This site on an acetyltransferase from Actinomycetes poses a mixed chemical problem. Its helices expose aromatic and aliphatic side chains right beside a polar edge rich in arginine and lysine. A binder has to cover the greasy surface while leaving the charged groups paired or solvated.

Target sequence: MNTATYSSTRKEQLGERVFNFLITNIPSHTVRQGWLRFFGATIGTGSSIMLGSTVLGLRRLVIGNNVSIGSSVLLDARGGLLIDDDVVIASDVHIITGDHDVDSDDFAVRLGPVHVGHHVWIASRATVLRDVEIGAGAVIGASSLVRRDVAEMEIAAGIPATALGKRTSALDYHPTFRPLLY

Starting minibinder, 64 residues: EFDFDDDDFKEFRKLFSPYGGSKAEKLAKFLKKFLDDDDDPDLTDEDLEEIREEFEKHFPELFS

In silico complex, binder last:
Amino acid sequence: MNTATYSSTRKEQLGERVFNFLITNIPSHTVRQGWLRFFGATIGTGSSIMLGSTVLGLRRLVIGNNVSIGSSVLLDARGGLLIDDDVVIASDVHIITGDHDVDSDDFAVRLGPVHVGHHVWIASRATVLRDVEIGAGAVIGASSLVRRDVAEMEIAAGIPATALGKRTSALDYHPTFRPLLY
Amino acid sequence: EFDFDDDDFKEFRKLFSPYGGSKAEKLAKFLKKFLDDDDDPDLTDEDLEEIREEFEKHFPELFS
């Protein structure tokens, strides 16, 4: 198989394909996250990934400490995905680090990283596109499409997401959520 | 360079050891065959089903 901008080893294929096919549905945070770490993802302490999430590009997935990721989230790290400490990502969020050049003769893949700053909250069913930086403390409203950078402490929502205001939290919290059997 | 060596097997066994260390060792050895293929072809859907069966055989409590 030939991919223009991302290649994987047999170990990566085993880790990623088996995770998405099987491990993601095992009701044990320890098993799901340990599997991803073993096959190359970085996942900090106190972080949780709920059932049914999908990971692409797991060696380029970096998750900090006390990150809470809901169920059925797409973590496409093929273009690089960095999620800083104390981030909350709700269920059904899609983070996508690639697209295609629709004008190219070979429908070429374009990869670009996503960075989610510390204490960001991404609400349910939001989509984040490639080459996006979400500044620390920002809030992304439910069902929003984030196609451009979001400033620190900004509350953004809509399709496409636009600024609605500023967050006023001191950001003193550390989310931790590791229920048994999820 | 990332390799599936003896230290990797020890770490893998720790991951599943609460469910049985002997079972974890058998699973690790089974998975190694997919890493040692000289042809280096992509994993197939049949490979994934074989892997699922091996997991269910050794750790049925995780799939109830």
């Amino acid at each position: 198989m030939n991919t223009a901008t991302y290649s994987s080893t047999r170990k990566e294929q085993l880790g990623e394909r088996v995770f998405n096919f099987l491990i993601t549905n095992i009701p044990s945070h320890t098993v799901r996250q340990g599997w991803l770490r073993f096959f190359g993802a970085t996942i900090g302490t106190g972080s949780s990934i709920m059932l049914g999430s999908t990971v692409l590009g797991l060696r380029r997935l970096v998750i900090g400490n006390n990150v809470s990721i809901g169920s059925s989230v797409l973590l496409d790290a093929r273009g690089g995905l960095l999620i800083d400490d104390d981030v909350v990502i709700a269920s059904d969020v899609h983070i996508i680090t690639g697209d295609h050049d629709v004008d190219s003769d070979d429908f070429a893949v374009r990869l670009g990283p996503v960075h989610v700053g510390h204490h960001v909250w991404i609400a349910s069913r939001a989509t984040v596109l490639r080459d996006v930086e979400i500044g620390a403390g920002a809030v992304i409203g439910a069902s929003s499409l984030v196609r451009r950078d979001v400033a620190e402490m900004e509350i953004a929502a809509g399709i496409p997401a636009t600024a609605l205001g500023k967050r006023t939290s001191a950001l003193d919290y550390h989310p931790t959520f590791r229920p048994l059997l999820y | 360079e990332f390799d599936f060596d003896d230290d990797d097997f020890k770490e893998f066994r720790k991951l599943f050891s609460p469910y049985g260390g002997s079972k974890a060792e058998k699973l690790a050895k089974f998975l190694k065959k997919f890493l040692d293929d000289d042809d280096d072809p992509d994993l197939t859907d049949e490979d994934l089903e074989e892997i699922r069966e091996e997991f269910e055989k050794h750790f049925p409590e995780l799939f109830s």

All structures and outcomes here are computed, so they are predictions of binding rather than measurements. Replacements are made in the current lead, initially the starting design. Residues belong to the binder unless marked as the target's.

## Variant 1

With F2S, F34V and L48G, the modelled interface deteriorates. Ser2 gives up packing against target Lys11 and Phe38, and Gly48 no longer covers target Arg17, Val18 and Phe21. Val34 keeps the backbone hydrogen bond to target Arg10, so lost nonpolar cover is a likely cause.

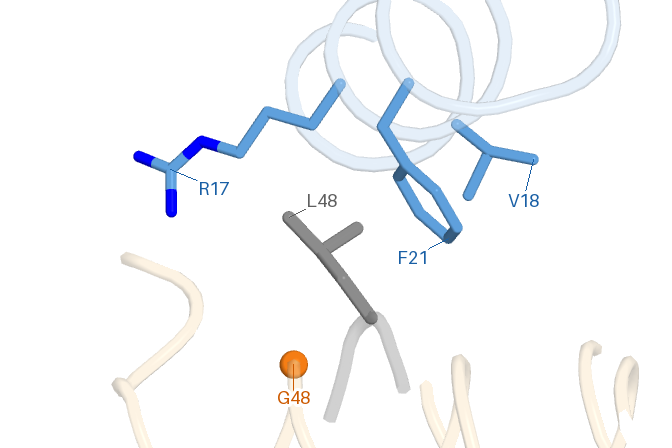
L48G, with the old side chain gray, the new residue orange, and target Arg17, Val18 and Phe21 blue. Each close-up shows one of several predicted models, with close polar atoms joined by dashes; only those that persist from model to model count as bonds in the text.

## Variant 2

L15N, E49Y and I51F come out behind in the prediction. Polar Asn15 in helix 1 loses leucine's contacts with target Val31 and Trp35, while Tyr49 leaves target Phe21. Phe51 reaches more surface, including target Trp35, but may displace Phe12 and Phe55, which both lose that ring.

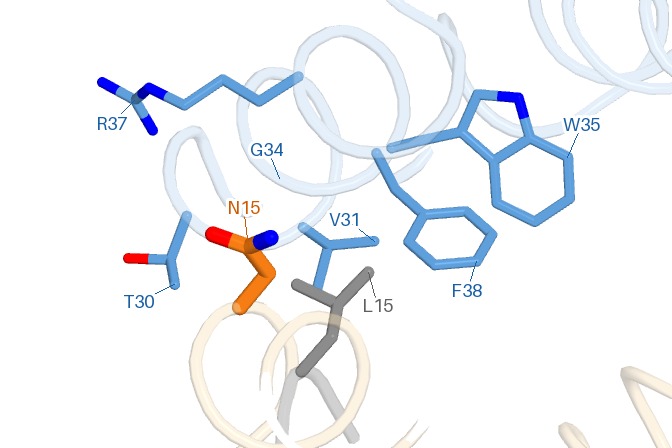
L15N beside target Val31, Gly34 and Trp35.

## Variant 3

The combination F4Y, L48E and L62V is inferior by the score. Glu48 forms a salt bridge with target Arg17 but abandons target Val18, and Tyr4 comes off target Phe38. Val62 still meets target Ile26. The new charge pair apparently cannot repay the lost packing.

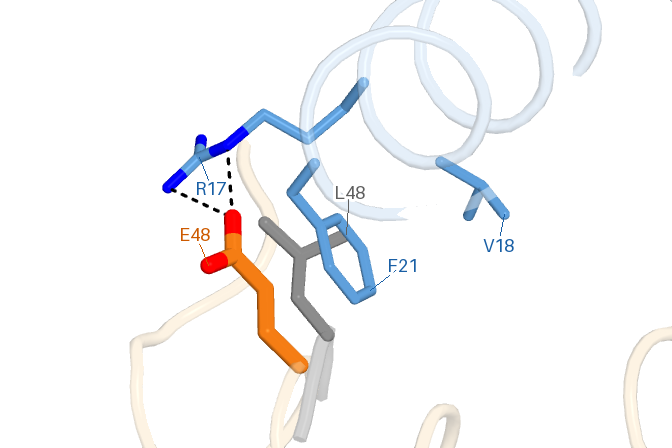
L48E beside target Arg17, Val18 and Phe21.

## Variant 4

F2W, L31F and L48Q are predicted to impair binding, and no reliable pose emerges. Larger rings may crowd target Phe38 and Trp35, where Phe2 and Leu31 respectively sit in the lead, while glutamine makes a packing position polar.

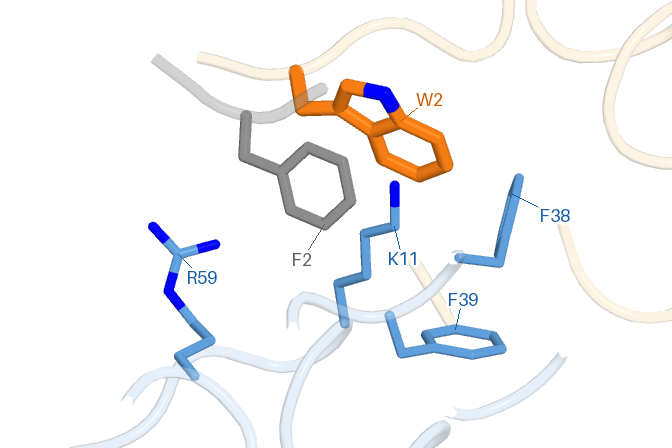
F2W laid onto the lead's pose, near target Lys11, Phe38 and Phe39.

## Variant 5

D8N, E49P and F55W fall far behind in the prediction, leaving the binder's placement uncertain. Proline may disrupt helix 3, and tryptophan may be too large for Phe55's space among target Leu22, Ile23 and Trp35.

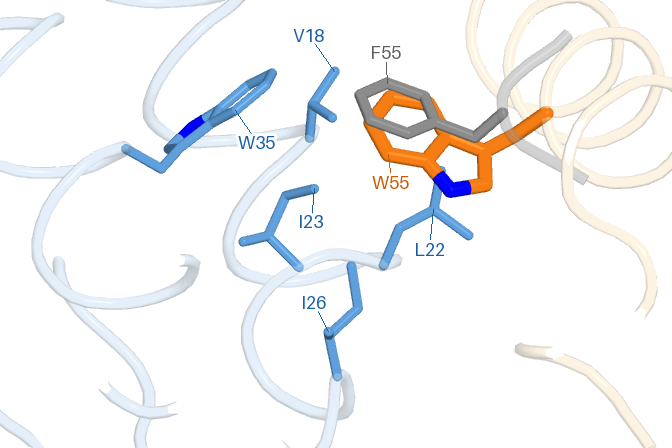
F55W among target Leu22, Ile23 and Trp35.

## Variant 6

After F16L, D42H and F55M, the modelled interface deteriorates. No dependable geometry shows why. Both replaced phenylalanines contact target Trp35 in the lead, and Asp42 hydrogen-bonds to target Gln13, so aromatic and polar contacts could both suffer.

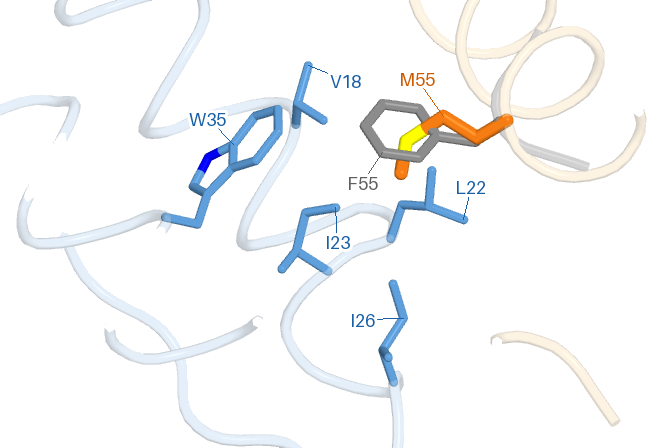
F55M among target Leu22, Ile23 and Trp35.

## Variant 7

F4W, D42T and L43K prove inferior by the score, with no trustworthy pose. Lysine puts a charge where Leu43 rests against target Leu14, plausibly a poor match, and tryptophan adds bulk near target Phe38.

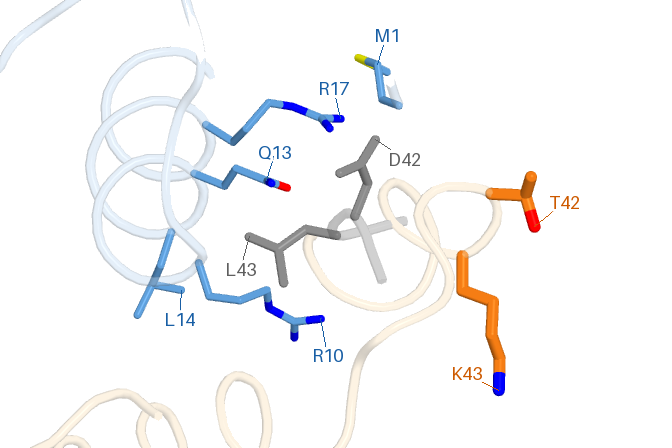
L43K and D42T laid onto the lead's pose, near target Arg10, Gln13, Leu14 and Arg17.

## Variant 8

With F2N, D40N and D45Q, the modelled interface improves, making this the current lead. Asn2 trades aromatic packing for a hydrogen bond to the backbone of target Arg10, and Phe4 gains target Phe39. The salt bridges from positions 40 and 45 disappear: Asn40 bonds to target Arg10 through backbone, and Gln45 only grazes target Phe21. Hydrogen bonds may serve this edge as well as those charge pairs, though no replacement is isolated.

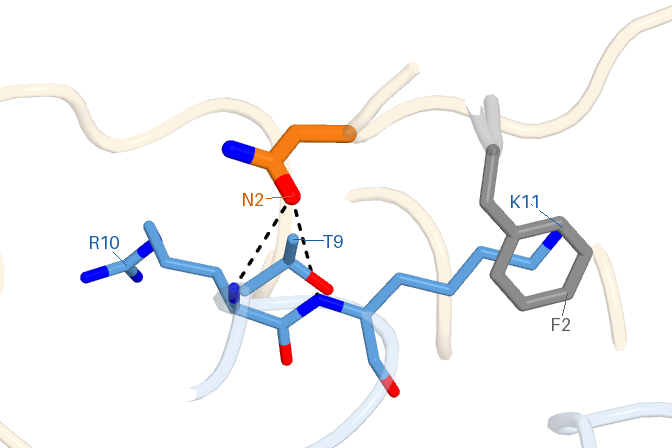
F2N near target Thr9, Arg10 and Lys11, with the old binder laid onto the new pose.

## Variant 9

F16Y, D37A, N40Y and L48I are predicted to impair binding severely, and the pose is unresolved. Tyr16 might bury a hydroxyl against target Val31 and Trp35. Alternatively, the altered loop near target Arg10 or the branching of Ile48 may fit poorly.

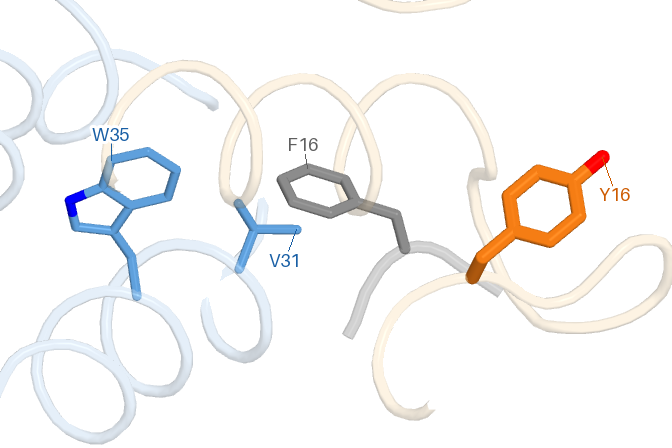
F16Y laid onto the lead's pose, beside target Val31 and Trp35.

## Variant 10

E1S, F12L and R52E come out far behind in the prediction. Leu12 still meets target Trp35 and Phe38, and Glu52 still meets target Phe21 and Leu22, so local contacts explain little. Elsewhere, Asn2 loses its bond to target Arg10, Leu31 leaves target Leu14 and Leu48 leaves target Val18, suggesting a wider loosening.

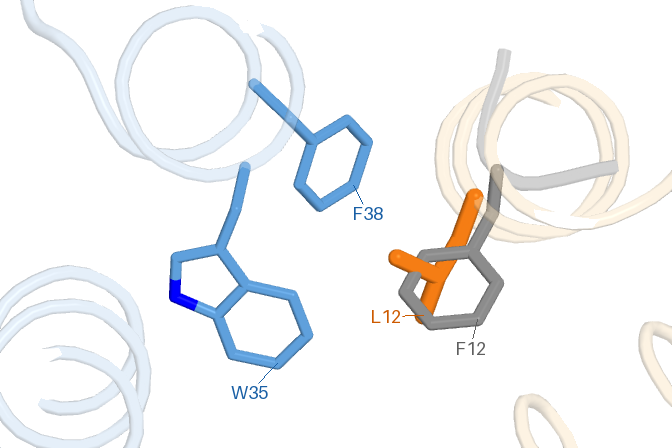
F12L against target Trp35 and Phe38.

## Variant 11

E1S, D8E, F12L and L43I are superior by the score and are carried forward. Ile43 keeps target Leu14 and the backbone bond to target Arg17, adding packing and a backbone bond with target Gln13. Glu8 preserves the salt bridge to target Lys11, and Tyr19 gains target Val31, although Leu12 loses target Trp35. Since E1S and F12L are tolerated here, R52E becomes the main suspect in variant 10.

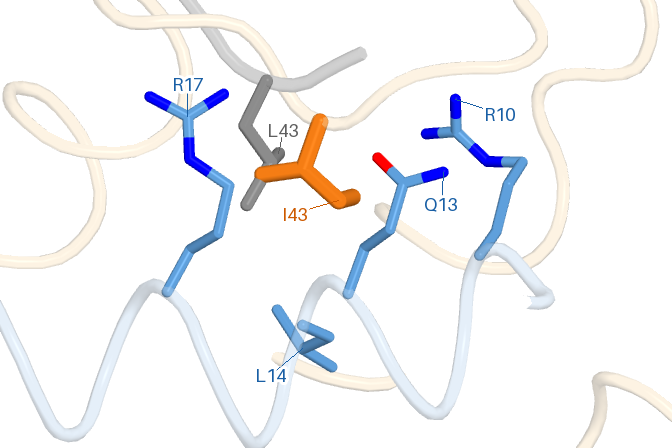
L43I beside target Arg10, Gln13, Leu14 and Arg17.

## Variant 12

With N2E, L15S, Y19F and L48Q, the modelled interface deteriorates sharply, and the binder cannot be placed reliably. Two leucines turn polar, probably weakening cover of target Trp35 by helix 1 and of target Val18 and Phe21 by helix 3.

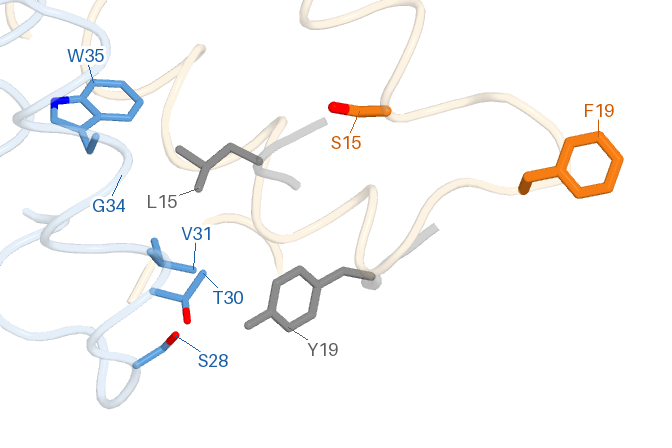
L15S and Y19F laid onto the lead's pose, near target Val31, Gly34 and Trp35.

## Variant 13

F4I, D37L and N40G are predicted to impair binding. Ile4 merely brushes target Lys11 and Phe38 and loses target Phe39, while Leu37 finds no lasting partner. Positions 40 and 42 both lose backbone bonds to target Arg10, although Pro41 gains one. Glycine may make this loop too flexible.

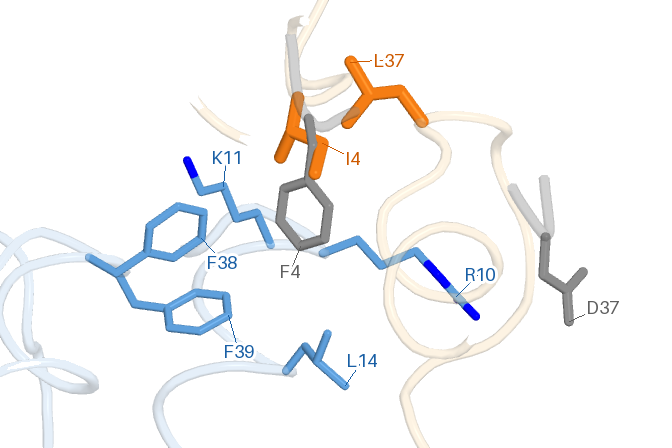
F4I and D37L with target Arg10, Lys11, Phe38 and Phe39.

## Variant 14

The set S1D, E8G and I43Y comes out behind in the prediction. Gly8 loses the salt bridge to target Lys11 and most contact with target Phe38. Tyr43 adds a hydrogen bond to target Arg10, but neighbouring Asp42 releases target Arg10 and Gln13, perhaps displaced by the ring.

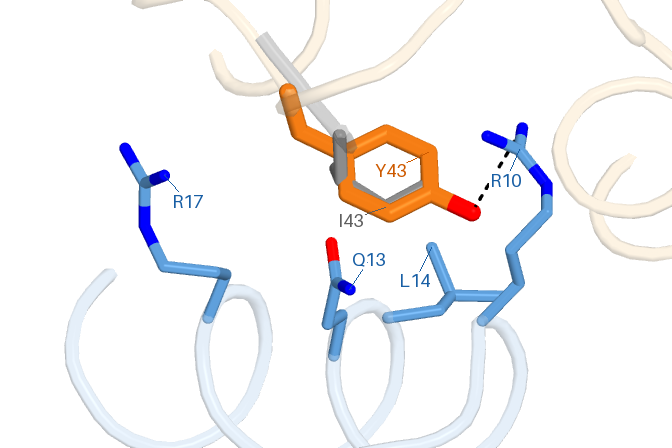
I43Y beside target Arg10, Gln13, Leu14 and Arg17.

## Variant 15

D3Y, F34I and L48A are far inferior by the score. Ile34 loses the backbone bond to target Arg10, and Ala48 loses target Arg17, Val18 and Phe21. Position 3 switches its backbone bond from target Lys11 to target Arg17, suggesting that the whole binder shifts.

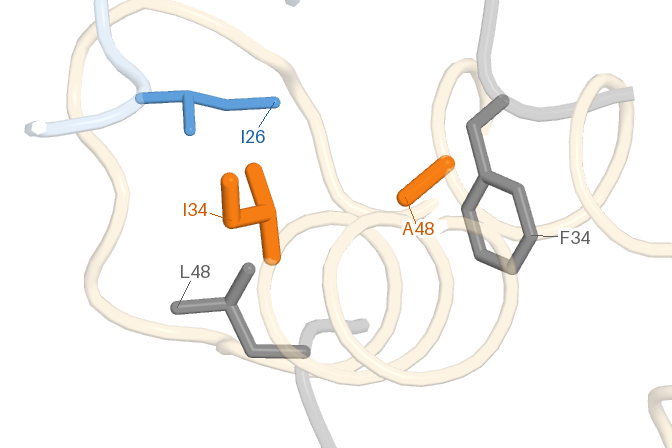
L48A and F34I with target Ile26, the old binder laid onto the new pose.

## Variant 16

F4L, S22E and F34L are predicted to improve binding, and this variant becomes the current lead. Leu4 packs only against target Phe38, Leu34 retains the backbone bond to target Arg10, and position 22 still has no stable target contact. Asn2 regains target Arg10 and Leu12 reaches target Trp35, so the smaller side chains may let other residues settle closer.

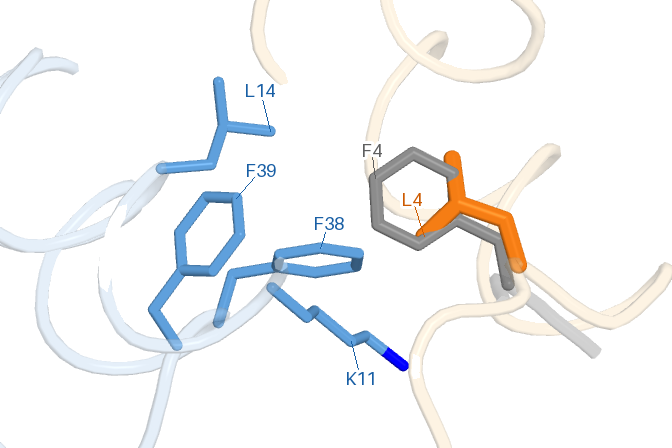
F4L near target Lys11, Leu14, Phe38 and Phe39.

## Variant 17

D3S, D42Y and I51T leave the prediction essentially unchanged, so the lead stays. Ser3 and Tyr42 keep backbone bonds to target Lys11 and Arg10 respectively, and Thr51 still meets target Val18. A new backbone bond between Ser1 and target Lys11 may offset position 42's loss of target Gln13.

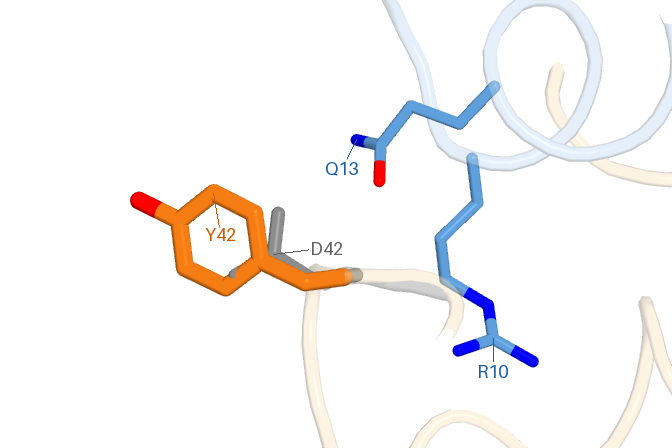
D42Y beside target Arg10 and Gln13.

## Variant 18

With D38S, I51T and R52E, the modelled interface deteriorates greatly, and no credible pose remains. I51T is tolerated in variant 17 and Asp38 has no steady target partner, which again points to R52E. Arginine's long chain and flat cation may suit target Phe21 and Leu22 better than a carboxylate does.

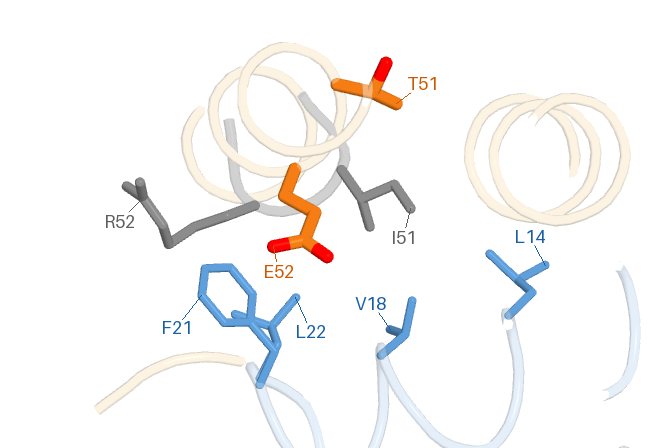
R52E and I51T laid onto the lead's pose, near target Val18, Phe21 and Leu22.

## The resulting design

Variant 16 is the best overall, far ahead of the start in the prediction and with a confidently modelled interface. It carries E1S, F2N, F4L, D8E, F12L, S22E, F34L, D40N, L43I and D45Q.

Final sequence: SNDLDDDEFKELRKLFSPYGGEKAEKLAKFLKKLLDDDDNPDITQEDLEEIREEFEKHFPELFS

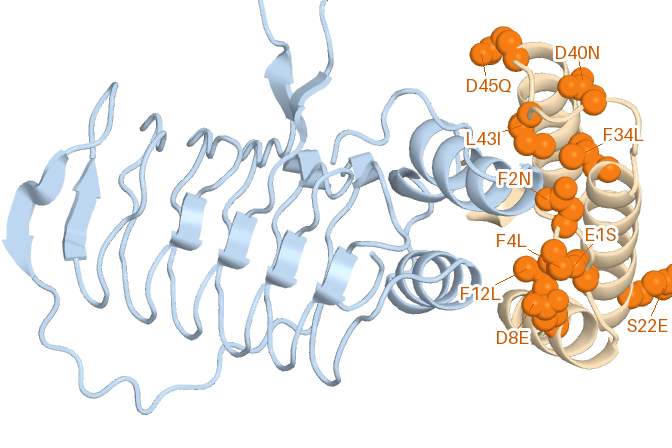
The final complex, with the target pale blue, the binder pale orange and side chains that differ from the start as orange spheres.

## What this target wants

The predictions favor continuous nonpolar cover, though grouped replacements make each positional preference an inference. Leu12, Leu15, Phe16 and Leu31 surround target Trp35, while Leu4 covers target Phe38. In helix 3, Leu48 spans target Arg17, Val18 and Phe21, Arg52 lies on target Phe21 and Leu22, and Phe55 meets target Leu22 and Ile23.

Along the polar edge of target Arg10, Lys11, Gln13 and Arg17, they favor hydrogen bonds, many involving backbone, from Asn2, Asp3 and the loop running from Asn40 to Ile43. An aliphatic side chain at 43 also covers target Leu14. Glu8 and Asp47 supply salt bridges to target Lys11 and Arg10 respectively, whereas acids at 40 and 45 appear dispensable.

The predictions disfavor polar residues at 15, glutamate at 52, glycine at 8 or 40, and the tested substitutes for Phe16 and Phe55. Every variant that replaces Leu48 falls behind, even with isoleucine. Extra aromatic bulk brings no predicted gain, and the best design has smaller side chains in place of phenylalanine at 2, 4, 12 and 34.